# Designing a nanobody against a DUF306 protein

A phenylalanine on a beta strand, next in sequence to an arginine, is the landmark of this site on a DUF306 domain-containing protein from Roseobacteraceae. The binder is a 120-residue nanobody, numbered sequentially rather than by an antibody scheme.

Target: MSVRQDLHILQGATWQFSFVYLDGEGAAVDVSNYEGRLAIRADFSSSTEAYLTSTGGEVDGSITLGADGTVTLAMTAQDTTGLLDDLSELLVFGDMAYRAERFVEFIYDLKLIGDGTTVRALQGKVIVEREVTR

Starting nanobody: QVQLQESGGGLVQPGGSLRLSCAASGSTSSINSMGWYRQDPGKGRELVALITSDGSTYYAGSVKGRFTISRDNAKNTVYLEMSSLKPEDTAVYYCNALTGDTPGIIKGFWGQGTQVTVSS

Predicted structure:
């Protein structure tokens, strides 16, 4: 079942989020043989994407899948630092412009692939808290 | 280990106001940020507001202009002042704290929740 879960990631810090994947009757599902893929996008029309996977490769974070139904999403400090590639203009004055850039919204979903099916396990917003340095 | 205790929920008429409090105890020196989520059965968990240790704030679009988050660092307490309340604000409100020293793993802690009900 797809569940809304908004996420909060601190840029430059290690990030982790875990949950237990349940079937329609509320029982934990052995997902150790599943494949996980999470996509983060700026909006529907954006070509900018970040990915977490259980299979590795050149990705922006990892997904671990356990026999007890535990799904763990993880990004290293390097991964969270690179999540925002845009070094947009910074206004360094006493107005409020630079504070408006402290938090950036994205949308995401997480797909689990197993037992011949693909399900969207989670979806929602990702709020990335940007570090503002002086 | 951080423990979070919410208070201030209740029943209110549309257009009314409430103030939620979240007091943190335990190993509070490592708290990086605190915030509020809300959940109604079948709707999932929505991030409502965040406040950082230096006082920067975030609000979900659905509450911007009506809710104010604030922090009392001396008391390790975060407040959510809610005004112009609507029936769709009805939910269990959960306090969340993210903890971690630099280079450590960020851990999240949750309170038990406080019910806010806005009667139609």
């Amino acid at each position: 079942m797809s569940v809304r879960q908004d996420l909060h990631i601190l840029q430059g810090a290690t990030w982790q989020f875990s949950f237990v994947y349940l079937d329609g009757e509320g029982a934990a599902v052995d997902v150790s043989n599943y494949e996980g893929r999470l996509a983060i996008r700026a909006d529907f029309s954006s070509s900018t994407e970040a990915y977490l996977t259980s299979t590795g490769g050149e990705v922006d974070g990892s997904i671990t899948l356990g026999a007890d139904g535990t799904v763990t999403l993880a990004m290293t400090a390097q991964d969270t630092t690179g999540l925002l590639d845009d070094l947009s203009e910074l206004l360094v004055f006493g107005d409020m412009a630079y504070r408006a850039e402290r938090f950036v919204e994205f949308i995401y979903d997480l797909k689990l692939i197993g037992d011949g099916t693909t399900v969207r396990a989670l979806q929602g917003k990702v709020i990335v808290e940007r570090e503002v340095t002086r | 280990q951080v423990q979070l205790q919410e208070s201030g929920g209740g029943l209110v008429q549309p257009g009314g106001s409430l103030r939620l409090s979240c007091a943190a105890s335990g190993s509070t020196s490592s708290i990086n940020s605190m915030g509020w989520y809300r959940q109604d059965p079948g709707k999932g968990r929505e991030l409502v507001a965040l406040i950082t240790s230096d006082g920067s704030t975030y609000y979900a679009g659905s509450v911007k202009g009506r809710f104010t988050i604030s922090r009392d660092n001396a008391k390790n307490t975060v407040y959510l002042e809610m005004s112009s309340l609507k029936p769709e604000d009805t939910a269990v409100y959960y306090c969340n704290a993210l903890t971690g020293d630099t280079p450590g793993i960020i851990k999240g802690f949750w309170g038990q929740g406080t019910q806010v009900t806005v009667s139609s």

All structures and outcomes here come from computational predictions of the interface, and none is measured.

At the start, the nanobody's CDR2 covers that phenylalanine, F103, and forms a salt bridge from D54 to the target's R102. Framework residues lie along the target's N-terminal stretch, while CDR3 touches its H8 and A13. Each trial mutates the incumbent, the best design so far, and is compared with it.

1. Y58N is predicted to weaken binding severely. In CDR2, Y58 rests against the target's F103 and I127 and hydrogen-bonds to its E105. With asparagine, the nanobody cannot be placed with confidence, perhaps because a small amide cannot cover those two hydrophobic side chains.

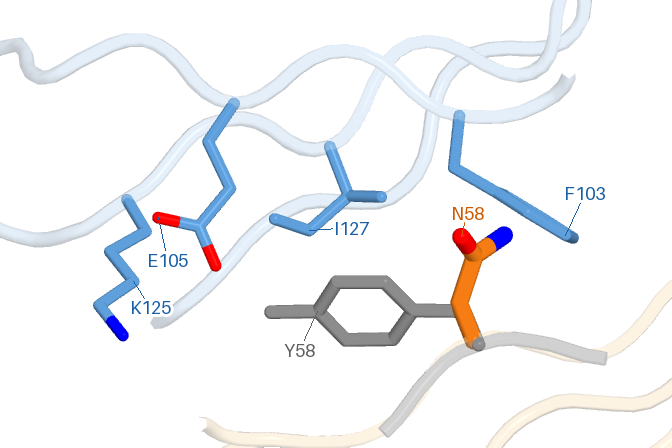
Y58N overlaid on the incumbent's pose, with the old side chain in gray, the new in orange, and target F103, E105, K125 and I127 in blue. Throughout, dashed lines are the polar contacts of just the one model drawn; some don't hold up in repeat predictions, and the text doesn't count them.

2. With Y58Q, predicted binding is greatly reduced. Glutamine reaches farther than asparagine, yet again no reliable binding mode emerges. Length and hydrogen-bonding ability seem poor substitutes for the ring's contact with target F103 and I127.

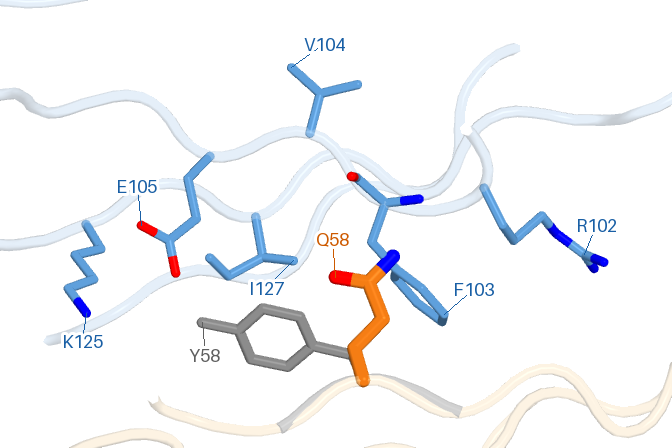
Y58Q overlaid on the incumbent's pose, near target F103, E105 and I127.

3. T99V is predicted to improve binding, and this design becomes the incumbent. Neither side chain at this CDR3 position touches the target consistently, and the nanobody's S56 loses a hydrogen bond to target R102. The contacts do not explain the gain.

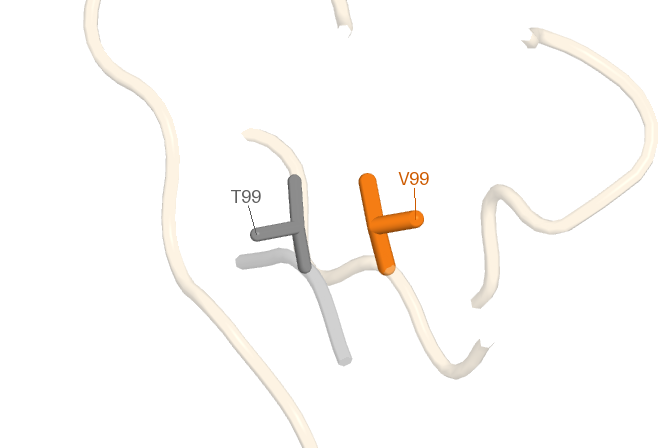
T99V, with no target residue close enough to draw.

4. Y58W is predicted to strengthen binding and is carried forward. Tryptophan lies against target F103 and I127, just as tyrosine does in the incumbent. With the partners unchanged, the benefit may come from a broader ring covering them more fully.

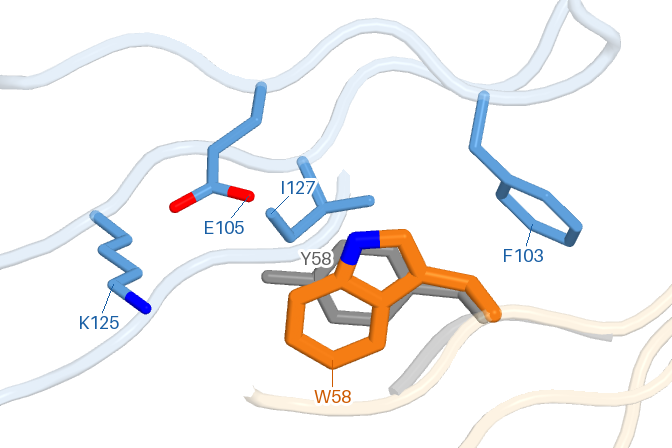
Y58W beside target F103, E105, K125 and I127.

5. W58N+G104N+I105L is predicted to impair binding heavily. Beforehand, W58 covers target F103 and I127, while in CDR3, G104 makes a backbone hydrogen bond with target T14 and I105 grazes it. The variant has no dependable pose. Trial 1 makes N58 a suspect, but the three effects cannot be separated.

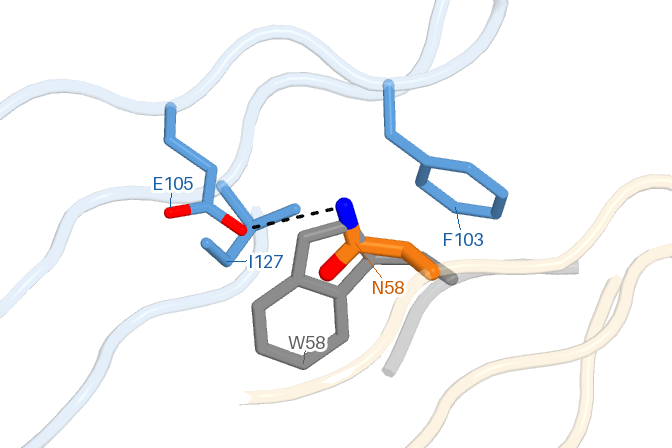
W58N beside target F103, E105 and I127.

6. S56G reduces predicted binding. Serine in CDR2 sits against the target's R102, whereas glycine gives up that contact and only brushes F103. Losing the side chain probably leaves a gap and may also loosen the loop.

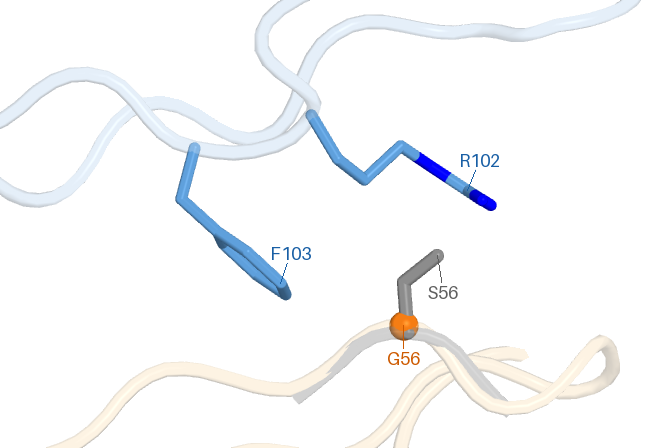
S56G beside target R102 and F103.

7. S56T leaves predicted binding essentially unchanged, so S56 stays. Threonine keeps the contact with target R102 and adds one with F103. There appears to be room for an extra methyl group, but little reward for it.

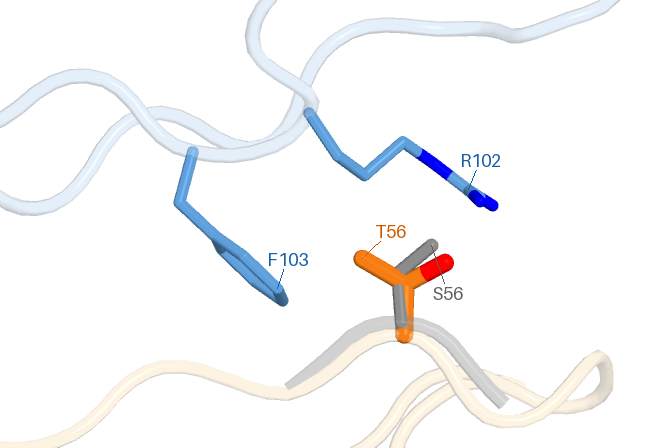
S56T beside target R102 and F103.

8. L50Y is predicted to weaken binding sharply. In CDR2, L50 fits against target H8, F103 and I127, and tyrosine keeps only the first two. Elsewhere, the nanobody's N32 gains a hydrogen bond to target E129 and W58 gains contact with target E105, but these do not compensate. A rigid ring may fit this spot less well than a branched chain.

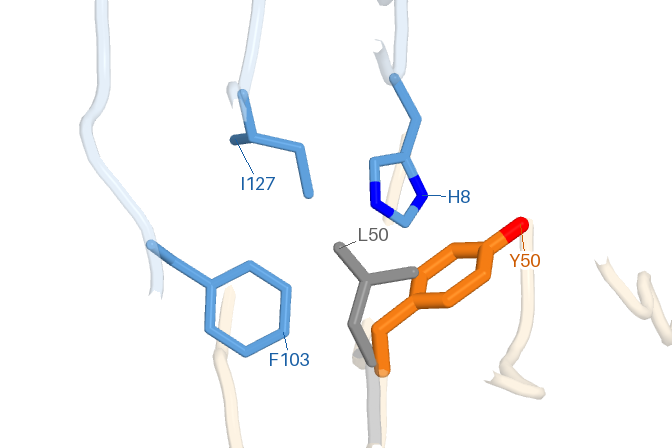
L50Y beside target H8, F103 and I127.

9. Predicted binding is about the same with L98H, and the incumbent stands. Leucine in CDR3 leans on the target's H8. Histidine instead hydrogen-bonds to it and touches target L10, while W58 picks up contact with target E105. The new interactions may merely offset the cost of tucking a polar group into the interface.

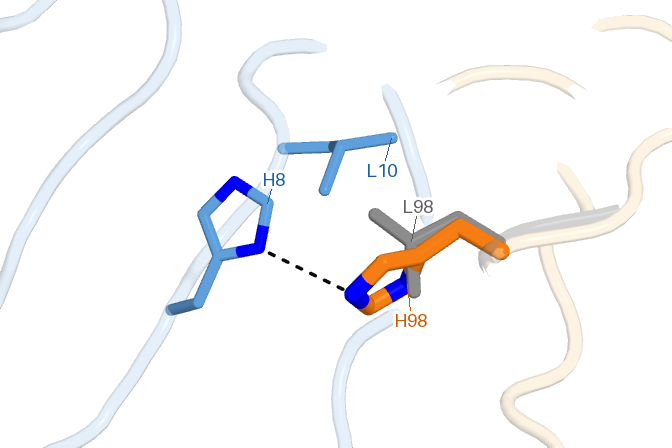
L98H beside target H8 and L10.

10. W58E brings a large drop in predicted binding. The ring that covers target F103 and I127 is gone, and no trustworthy pose remains. Glutamate offers little hydrophobic surface and would also put a negative charge near the target's E105.

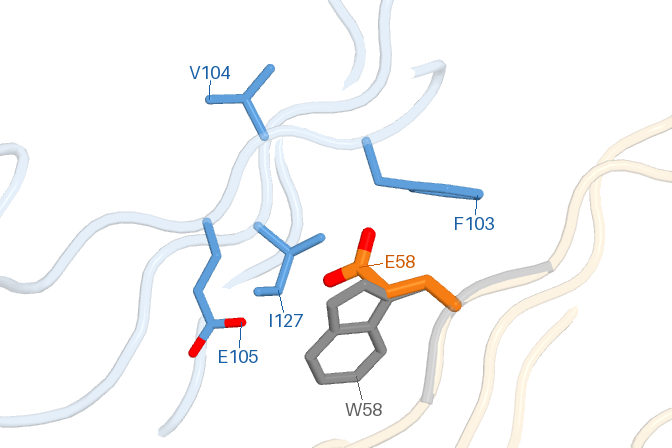
W58E overlaid on the incumbent's pose, near target F103, V104, E105 and I127.

11. I105L+I106V+K107F is predicted to strengthen binding, and all three CDR3 mutations join the incumbent. L105 settles against target T14, which isoleucine only grazed. V106 keeps target A13, gives up L10 and gains a backbone hydrogen bond to T14. Position 107 has no consistent contact before or after. The nanobody's L98 and T102 now reach target L10, and T102 also meets G12. The loop seems better seated, though no single mutation can be credited.

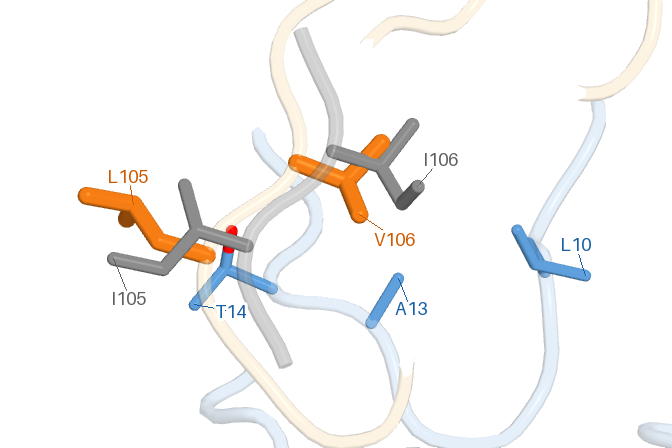
I105L and I106V beside target L10, A13 and T14.

12. L50F is predicted to impair binding. Like tyrosine, phenylalanine keeps target H8 and F103 but loses I127. The nanobody's N32 gains contact with target L10, while its T102 loses G12 and A13. Since this ring has no hydroxyl, aromatic shape or bulk is probably part of the trouble at position 50.

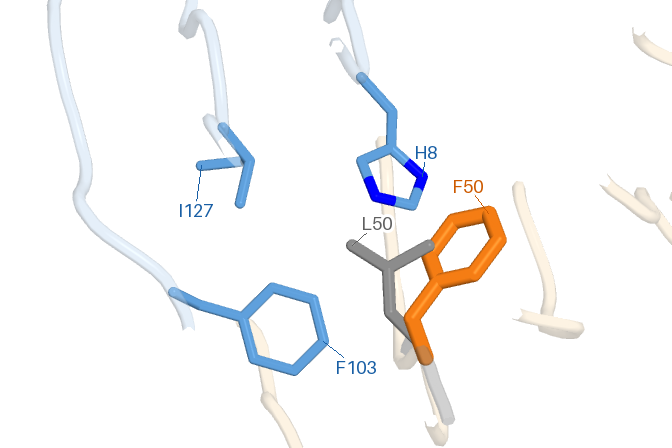
L50F beside target H8, F103 and I127.

13. With W58N alone, predicted binding falls steeply. In this incumbent, W58 contacts target F103, I127 and E105, and hydrogen-bonds to the last. Asparagine leaves the pose uncertain, suggesting that the revised CDR3 cannot make up for the missing ring.

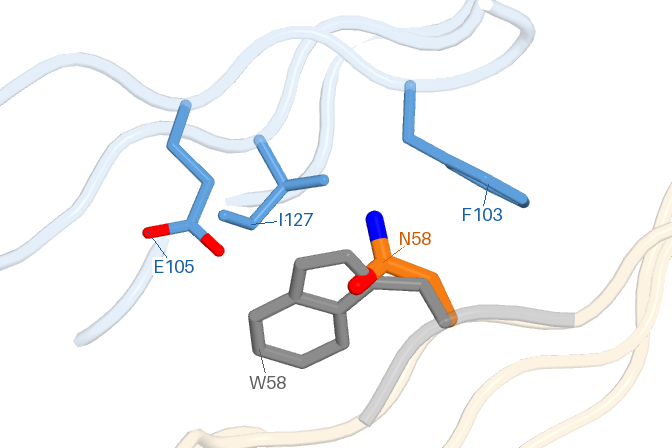
W58N overlaid on the incumbent's pose, near target F103, E105 and I127.

14. L98H is predicted to weaken binding in this background. Histidine again hydrogen-bonds to target H8 and touches L10, but leucine now contacts both already. Meanwhile, the nanobody's T102 loses target L10, G12 and A13. A swap that was neutral in trial 9 appears to unsettle the revised loop.

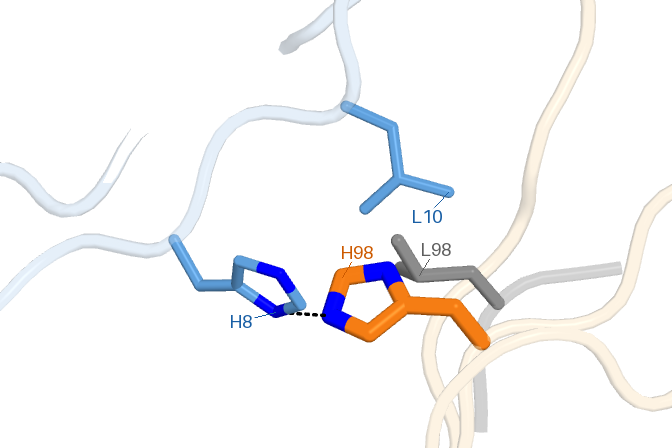
L98H beside target H8 and L10.

15. For N32Y+W58N+G104N, predicted binding is drastically reduced. In the incumbent, N32 in CDR1 skims target L10 and E129, W58 covers target F103, E105 and I127, and G104 makes backbone hydrogen bonds with target G12 and T14. The variant cannot be positioned reliably. W58N alone has a similar effect, so little is learned about the other two mutations.

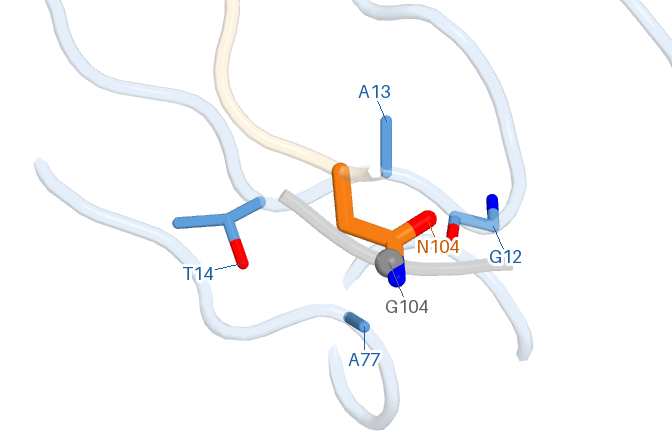
G104N beside target G12, A13, T14 and A77.

16. W58L is predicted to impair binding substantially. Leucine still touches target F103 and I127 but loses both the packing and the hydrogen bond with E105. Hydrophobicity alone seems insufficient, and the reach and flat face of an aromatic ring probably matter.

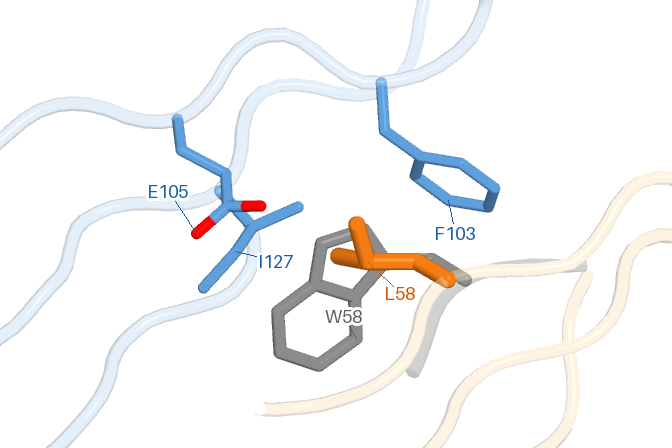
W58L beside target F103, E105 and I127.

The best design is the one from trial 11, carrying T99V+Y58W+I105L+I106V+K107F. Its interface is modelled with confidence, and its predicted binding is far better than that of the starting nanobody.

Final nanobody: QVQLQESGGGLVQPGGSLRLSCAASGSTSSINSMGWYRQDPGKGRELVALITSDGSTWYAGSVKGRFTISRDNAKNTVYLEMSSLKPEDTAVYYCNALVGDTPGLVFGFWGQGTQVTVSS

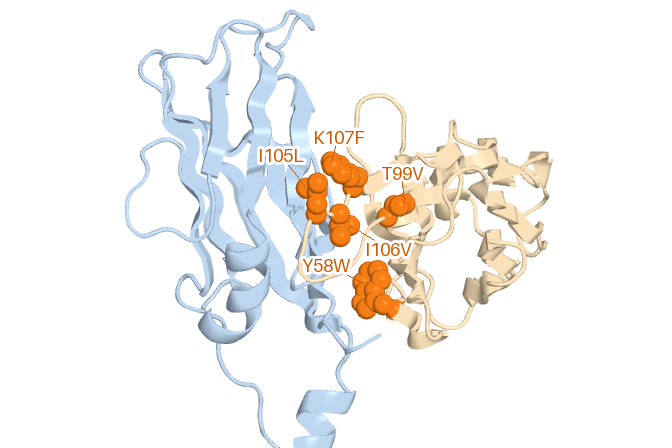
The final complex, with the target in pale blue, the nanobody in pale orange, and side chains that differ from the start as orange spheres.

What does this target want? The predictions favor, above all, a large aromatic at nanobody position 58, spanning target F103, I127 and E105, with tryptophan ahead of tyrosine. Next to it, they favor leucine at 50, against target H8, F103 and I127. Position 56 takes serine or threonine beside target R102.

In CDR3, the predictions favor leucine at 98 against target H8 and L10, valine at 99 for unclear reasons, and L105, V106 and F107 as a set. That loop follows target G12 to T14, with backbone hydrogen bonds from G104 and V106. The final model also holds D54's salt bridge to target R102, S33's hydrogen bond to target E129, and framework hydrogen bonds from R45 and L47 to target D6, though no trial mutates these residues.

The predictions argue against amides, glutamate or leucine at 58, tyrosine or phenylalanine at 50, glycine at 56, and histidine at 98 in the revised loop.